The binder covers a surface of a bacterial Rrf2 family transcriptional regulator formed by two helices and the loops leading into them. This patch mixes arginines and tyrosines with small polar side chains, and the 72-residue minibinder lays its first two helices against it.

Target sequence: MIKERIVTISTRGRYGVRALLAIAKARRPLSTAKISQMEGISLSYLEQIFNRLKRAGLVKAKRGAQGGFALSRPPAQISIGDVVHTLDGPVTFSHCHKPGQDKPCGRAEICPSRQFWSELENTVNSKLLNTTLEDLTNIETGLIEKKRGTGSAANLF

Starting binder sequence: PSEEEAIYETQPEAMGMMHEMERLGLATPRFQELFMAFENAFDNDASLEELERLREELAAERERLLEEARNQ

Predicted starting complex, target first:
């Protein structure tokens, strides 16, 4: 019996997307302390995440009493893939490339199933790169309106 | 199995615990910080011994939180 395995974006990646979505919705700089309170993410974890995002040029530190972190570009110009790839790397279903090996499994140059898995990886990574923080805010707004109209709740993120 | 293979096997176990605790609503800030310590050690090529120690600390906190939740 094959056991079910979780295939997922890393915790850093997921938390990074949530943090930047919070900033995008606020339309102003937010401190890591405020985001920690809003999202239930530990402050030290957020500080690590924002250090990486700042080095990648996705956020900028802002000084002053209303300071914190702001997006370096409008939310429509920051993709989910930008965030996830910075924090976690591209999504892969790699199984032929064992850790510590320089090469894929031996006969990879002609492997129809490997080509299919590569195409699936490309599809997933393309979806991430074509979905923006603004797109997520629009999806969230639609779900809130649907919940108010139906009384149902959906947890997207 | 090589030491390198054993190192890479620690990661699915830690990730599984994080996903479980998130699903249960028990991924407290302290639990997240223990998981972050594991992530950082793994990314910095820590020894198998250190990764196993961090995974065990994460597992101990998991058990503590589950027991606390059962008593509520």
């Amino acid at each position: 019996m094959i056991k079910e395995r979780i295939v997922t974006i890393s915790t850093r990646g997921r938390y990074g997307v949530r943090a930047l979505l919070a900033i995008a919705k606020a339309r102003r700089p937010l401190s890591t302390a405020k985001i920690s309170q809003m999202e239930g993410i530990s402050l030290s974890y957020l500080e690590q995440i924002f250090n990486r995002l700042k080095r990648a040029g996705l956020v900028k530190a802002k000084r002053g009493a209303q300071g914190g972190f702001a997006l370096s570009r409008p939310p429509a110009q920051i993709s989910i893939g930008d965030v996830v790839h910075t924090l976690d790397g591209p999504v892969t279903f790699s199984h032929c490339h064992k850790p510590g090996q320089d090469k894929p499994c031996g006969r990879a140059e002609i492997c129809p199933s490997r080509q299919f898995w590569s195409e699936l990886e490309n599809t997933v990574n393309s979806k991430l790169l074509n979905t923006t923080l603004e797109d997520l805010t629009n999806i969230e707004t639609g779900l809130i309106e649907k919940k108010r109209g139906t009384g149902s709740a959906a947890n997207l993120f | 199995p090589s030491e390198e293979e054993a190192i890479y096997e620690t990661q699915p176990e830690a990730m599984g615990m994080m996903h479980e605790m998130e699903r249960l609503g028990l991924a407290t800030p302290r639990f997240q910080e223990l998981f972050m310590a594991f992530e950082n050690a793994f990314d910095n090529d820590a020894s198998l011994e250190e990764l196993e120690r961090l995974r065990e600390e994460l597992a101990a906190e998991r058990e503590r939180l589950l027991e606390e939740a059962r008593n509520q």

Nothing here is measured: all structures and effects on binding are a model's predictions. In each round, a script makes one or more replacements in the parent sequence, the best design up to that point. Replacements always refer to the binder.

## Round 1: E33S

E33S is predicted to diminish binding sharply. In the parent sequence, Glu33 on the second helix rests against the target's Ser42 and hydrogen-bonds to its Ser44. The variant has no reliably modelled position on the target, so its contacts cannot be read. Serine may lack the reach, or the strongly hydrogen-bond-accepting carboxylate, to engage these hydroxyls.

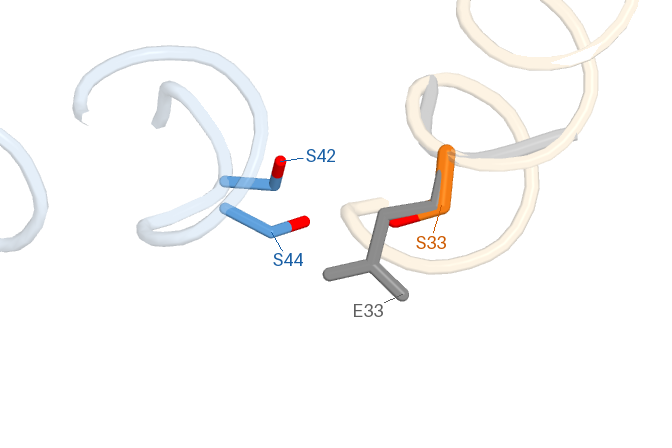
E33S near target Ser42 and Ser44, overlaid on the parent's pose, with the old side chain gray, the new one orange and target residues blue. Throughout, dashed lines are the polar contacts of just the one model drawn; the text counts only contacts that most of the models share.

## Round 2: M15L

M15L is predicted to be harmless. Met15, on the first helix, only grazes the target's Thr8, and leucine makes no lasting contact, so there seems little to lose. Binder Asp43 also gives up its salt bridge to target Arg52 without apparent cost. The parent sequence stays.

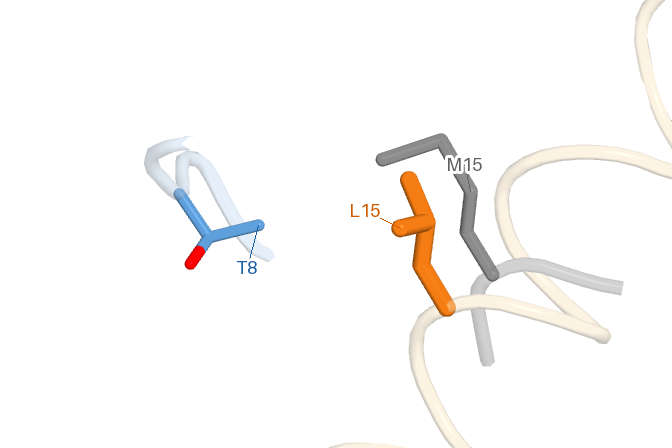
M15L beside target Thr8.

## Round 3: E33P

For E33P, the prediction is a large loss of binding. No dependable complex emerges. Proline removes the carboxylate that bonds to target Ser44, and it can disrupt a helix because it lacks a backbone NH. Since serine also fares badly here, losing the acid may be explanation enough.

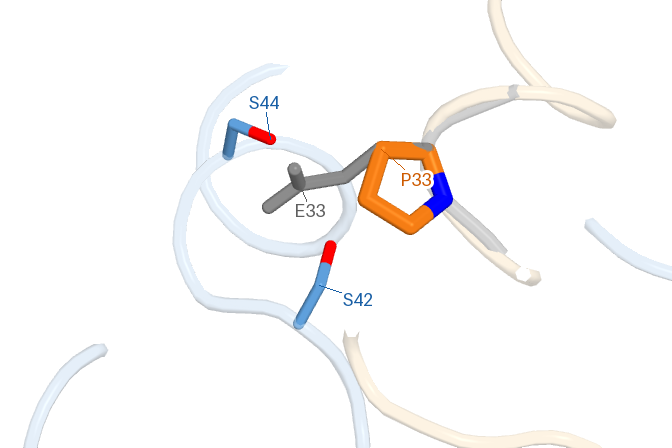
E33P overlaid on the parent's pose, with target Ser42 and Ser44.

## Round 4: M15Y

M15Y leaves predicted binding about where it was. The ring lies against the target's Thr8 and Ser10, where methionine hardly reached, and binder Glu39 gains a hydrogen bond to the backbone of target Arg12. These added contacts bring no clear benefit, and tyrosine is not kept.

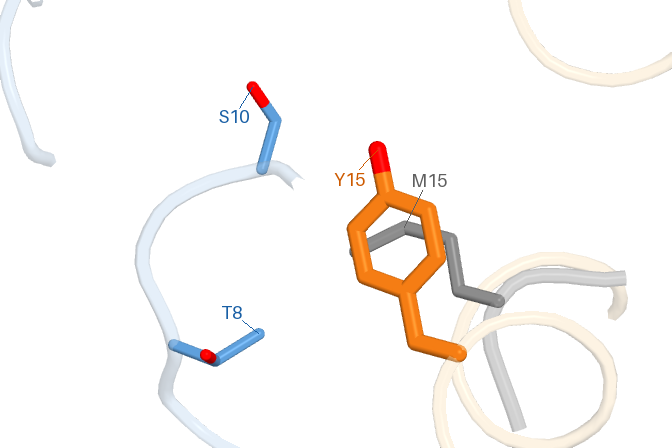
M15Y with target Thr8 and Ser10.

## Round 5: P12Q

P12Q is predicted to boost binding. Pro12, on the first helix, merely brushes the target's Arg5, whereas glutamine hydrogen-bonds to the backbone of target Ile6. Binder Tyr8 now packs against target Arg5, and binder Met18 against target Tyr15, although the bridge from Asp43 to target Arg52 is lost. An amide suits the exposed backbone of a loop, and removing proline may also let the helix settle. Gln12 enters the parent sequence.

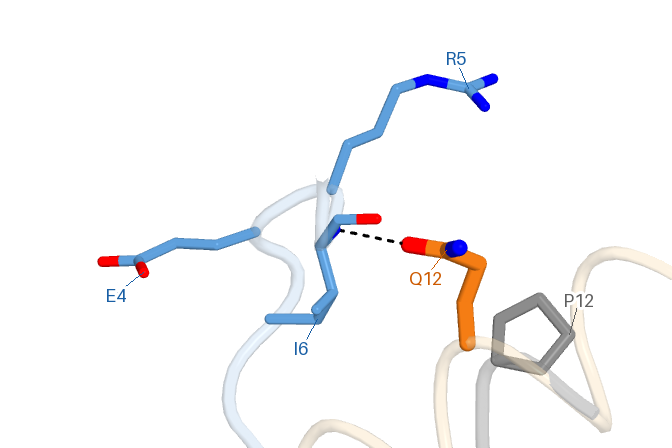
P12Q with target Glu4, Arg5 and Ile6.

## Round 6: Y8F/E13P/E39D

Together, Y8F/E13P/E39D are predicted to be very harmful. Without its hydroxyl, binder residue 8 loses a hydrogen bond to target Arg5 and most of its packing. Residue 13 has no stable target contact either way, but proline could strain the first helix. Asp39, one methylene shorter than glutamate, keeps the salt bridge to target Arg12 but loses the packing against it and the hydrogen bond to target Tyr45. Any of the three could contribute.

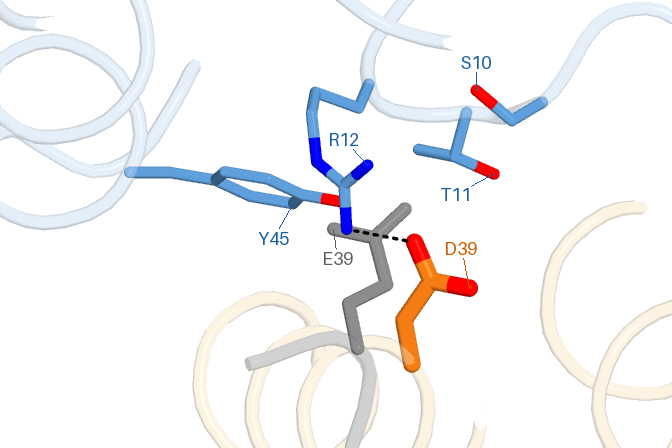
E39D with target Ser10, Thr11, Arg12 and Tyr45.

## Round 7: G16I/M18F/P29T

The combination G16I/M18F/P29T is predicted to be harmless. Ile16 packs against target Ile6, which glycine scarcely touched. Phe18 takes over methionine's contacts with target Thr11 and Tyr15, and Thr29 meets target Ser42 as proline did. The interface seems to accommodate these shapes, though small gains and losses could be cancelling. None is carried forward.

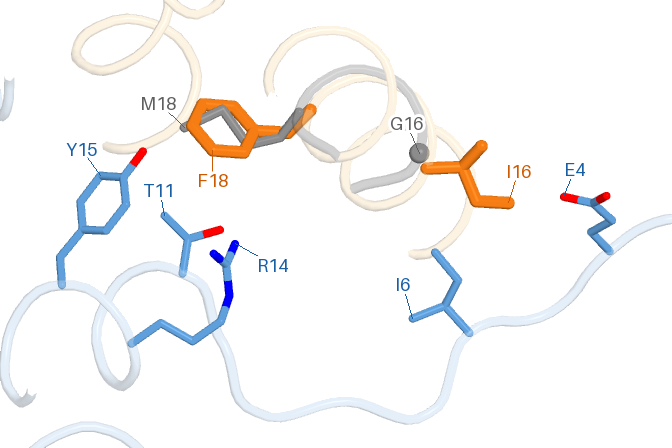
M18F and G16I with target Glu4, Ile6, Thr11, Arg14 and Tyr15.

## Round 8: E13Q/M15Q/E33D

E13Q/M15Q/E33D is predicted to be helpful. Neither glutamine holds a steady contact with the target. Asp33 hydrogen-bonds to target Ser42, replacing glutamate's packing there and its bond to Ser44. Unlike serine and proline, aspartate preserves the carboxylate, which supports the idea that this site favors an acid. The gain cannot be assigned to one replacement, and all three join the parent sequence.

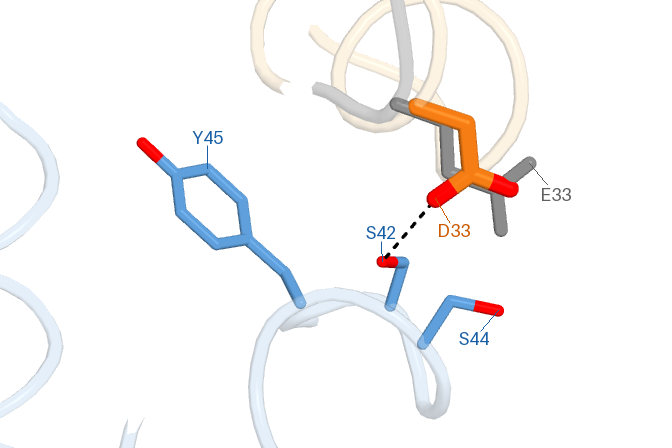
E33D with target Ser42, Ser44 and Tyr45.

## Round 9: E22P/Q32R/M36W

Predicted binding falls steeply with E22P/Q32R/M36W. The variant cannot be placed with confidence, but the parent shows what is at stake. Glu22 forms a salt bridge with target Arg14 and a hydrogen bond with Tyr15. Gln32 bonds to the backbone of target Gly40 and Ser42, while Met36 lies across target Ser44, Tyr45 and Gln48. Proline removes an acid and may bend the first helix, arginine adds positive charge near a basic surface, and tryptophan may be too bulky. Their effects cannot be separated.

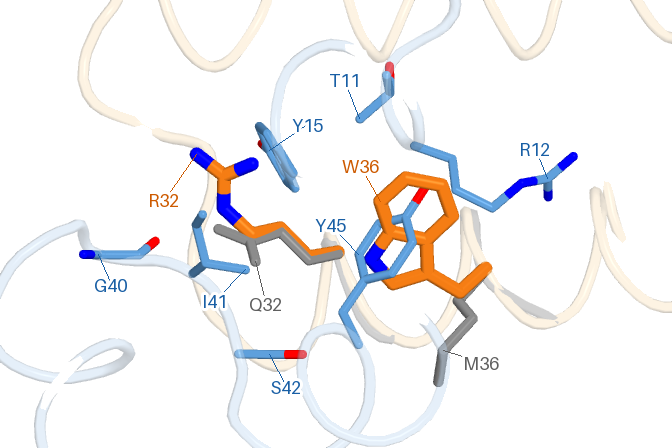
M36W and Q32R overlaid on the parent's pose, with target Thr11, Arg12, Tyr15, Gly40, Ile41, Ser42 and Tyr45.

## Round 10: E4Y

E4Y is predicted to make no real difference. Glu4, near the start of the first helix, only skims the target's Lys98, and tyrosine finds no steady partner. The position appears peripheral, and the parent sequence is unchanged.

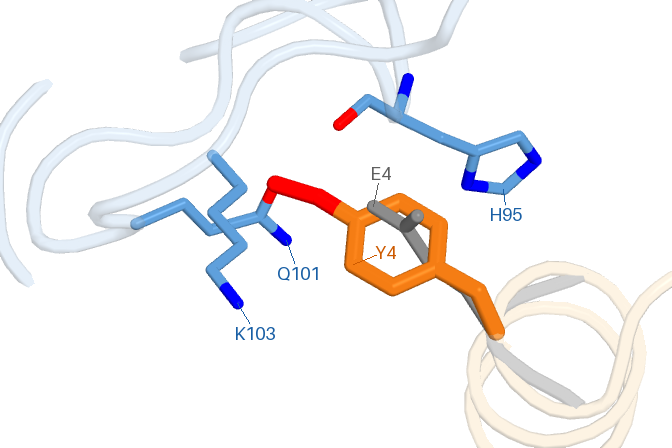
E4Y with target His95, Gln101 and Lys103, the old binder overlaid on the new pose.

## Round 11: F35M

With F35M, the model predicts a boost in binding. Methionine has less contact with target Thr11 than the phenylalanine it replaces on the second helix, but other binder residues gain. Gln15 hydrogen-bonds to target Thr8, Gln32 packs against target Tyr45, and Glu39 bonds to the backbone of target Thr11. A slimmer, flexible side chain plausibly lets these polar groups seat more closely. Met35 is carried forward.

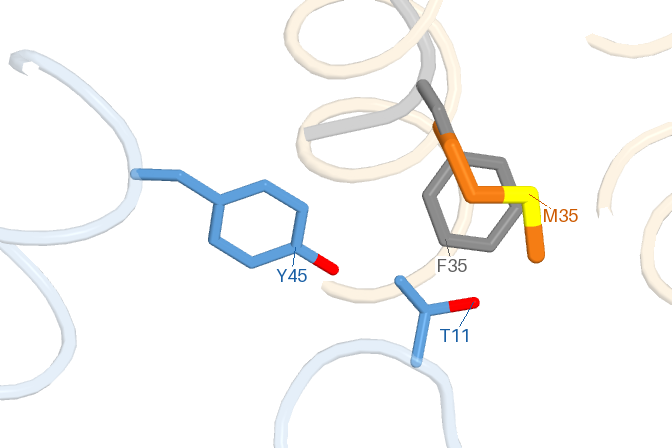
F35M with target Thr11 and Tyr45.

## Round 12: Q15H/Q32M/E39V

Q15H/Q32M/E39V is predicted to diminish binding greatly. No trustworthy arrangement of the complex is found. Histidine replaces the amide that bonds to target Thr8, and methionine cannot reproduce Gln32's bonds to the target backbone. Valine offers nothing in place of Glu39's salt bridge to target Arg12 or its hydrogen bonds to Tyr45 and the backbone of Thr11 and Arg12. Losing so much polar chemistry at once probably explains the result.

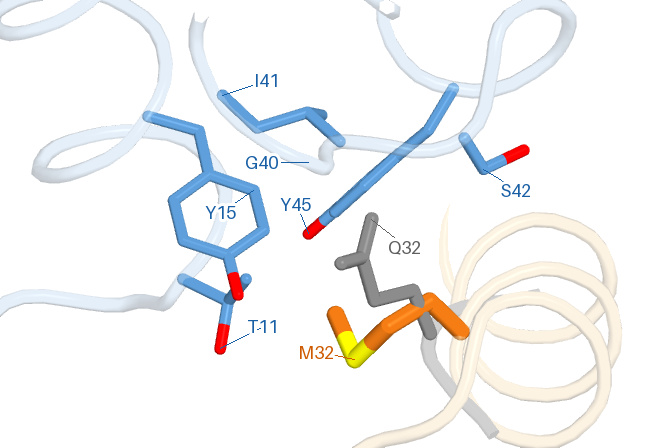
Q32M with target Thr11, Tyr15, Gly40, Ile41, Ser42 and Tyr45.

## Round 13: E4K/Q12K/E39D

A large drop in predicted binding follows E4K/Q12K/E39D. The binder shifts on the target. Lys4 barely reaches target Asp102, and Lys12 loses the already faint touch that glutamine has with target Ile6. Of glutamate's network, Asp39 retains only the hydrogen bond to target Tyr45, and binder Gln32 stops packing on that ring. E39D now appears in two strongly disfavored variants, suggesting that length matters, although it is never tested alone and the added positive charge may also hurt.

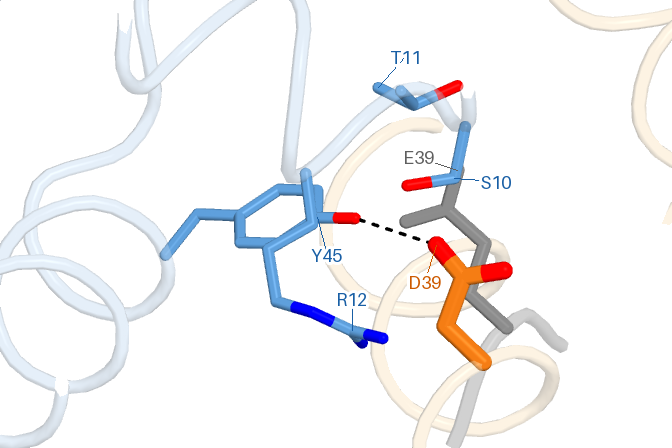
E39D with target Ser10, Thr11, Arg12 and Tyr45.

## Round 14: E22L

On its own, E22L is predicted to be very harmful. Leucine can form neither the salt bridge to target Arg14 nor the hydrogen bond to target Tyr15, and it hardly touches the ring. Renewed packing of binder Tyr8 against target Arg5 does not compensate. The carboxylate seems to anchor the first helix, and its removal may also account for part of the loss in round 9.

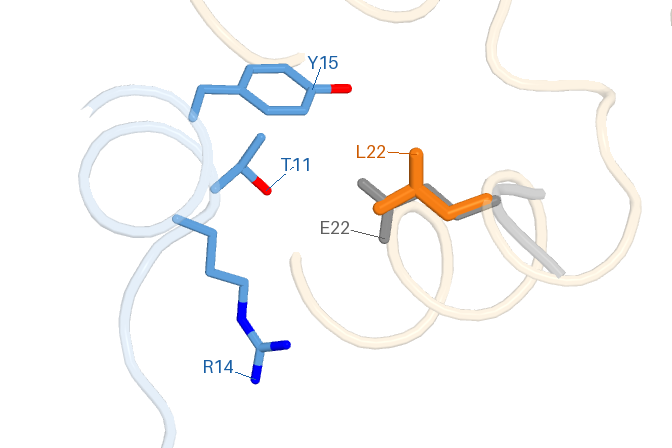
E22L with target Thr11, Arg14 and Tyr15.

## Round 15: Q32F

The model predicts that Q32F diminishes binding severely. Phenylalanine packs against the same target residues as glutamine, namely Tyr15, Ile41, Ser42 and Tyr45, but cannot hydrogen-bond to the backbone of Gly40 and Ser42. Binder Glu39 loses its backbone bonds too, while binder Gln15 moves from target Thr8 to Ser10 and Thr11. Filling this site is apparently not enough: the ring probably leaves backbone groups unsatisfied and disturbs the fit nearby.

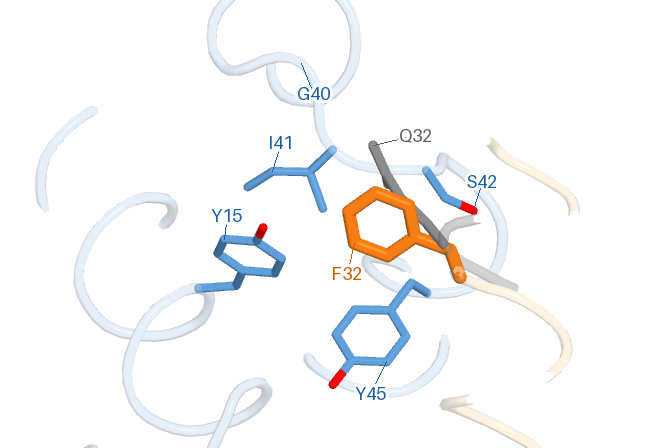
Q32F with target Tyr15, Gly40, Ile41, Ser42 and Tyr45.

## Round 16: P29Y

P29Y is predicted to be harmless. Proline, early in the second helix, touches only target Ser42. Tyrosine extends that packing to target Gly40 and Ile41 and hydrogen-bonds to the backbone of target Ser36. The contacts do not explain why this brings no benefit, and the parent sequence keeps Pro29.

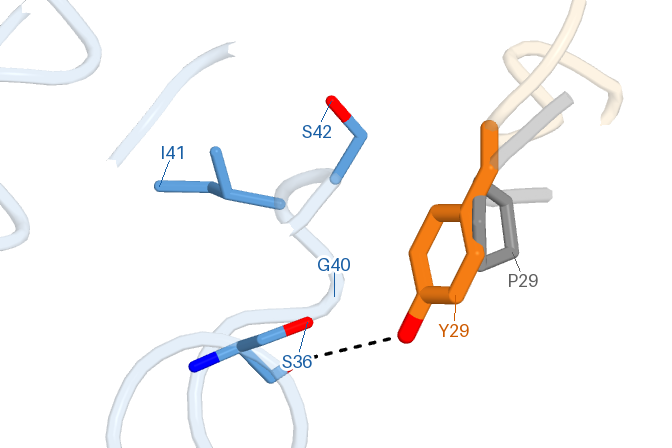
P29Y with target Ser36, Gly40, Ile41 and Ser42.

## Round 17: Q15N/Q32K/N40Y

Q15N/Q32K/N40Y is predicted to do great harm to binding. The model finds no convincing placement for the variant. Asn15 may be too short to reach target Thr8, Lys32 lacks the amide that pairs with the target backbone, and bulky Tyr40 replaces an asparagine bonded to target Gln48 and Arg52. The individual costs are unknown, though every variant that gives up Gln32 fares badly.

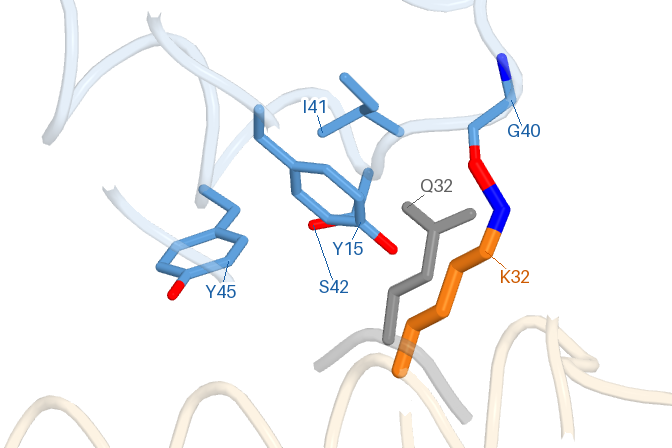
Q32K with target Tyr15, Gly40, Ile41, Ser42 and Tyr45.

## The resulting design

The best design is the one from round 11, carrying P12Q/E13Q/M15Q/E33D/F35M. Its predicted binding is far better than that of the starting sequence, and its interface is modelled with confidence.

Final binder sequence: PSEEEAIYETQQQAQGMMHEMERLGLATPRFQDLMMAFENAFDNDASLEELERLREELAAERERLLEEARNQ

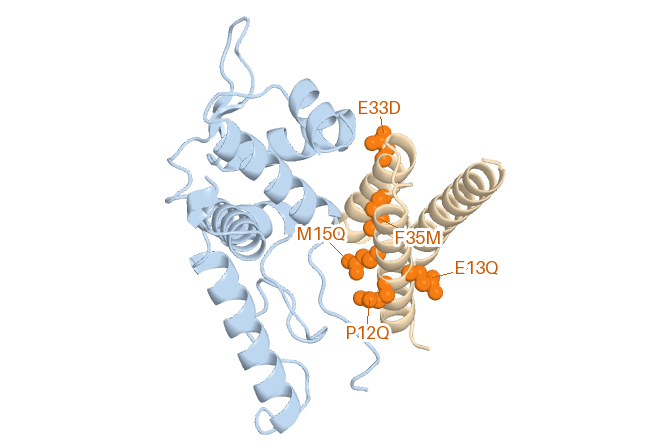
The final complex, with the target pale blue, the binder pale orange and side chains that differ from the start as orange spheres.

## What the target wants

The predictions favor precisely placed polar groups. Single replacements make the clearest case for binder Glu22, paired with target Arg14 and Tyr15; for Gln32, bonded to the backbone of target Gly40 and Ser42; and for an acid at binder position 33 beside the target's serines. Glu39 appears to need its full length to engage target Thr11, Arg12 and Tyr45, though that evidence comes from combined replacements.

Around these anchors, binder Met18 and Met36 supply packing, while Asn40 and Asp43 add polar contacts, but none is tested alone. The model prefers glutamine to proline at binder position 12 and flexible methionine to phenylalanine at 35. Binder positions 4, 15 and 29 accept tyrosine without gain, so extra contact there is not enough.

Above all, the predictions argue against exchanging the anchoring acids and amide for hydrophobic side chains. More tentatively, they disfavor shortening Glu39, adding prolines within the helices and bringing positive charge toward this arginine-rich surface.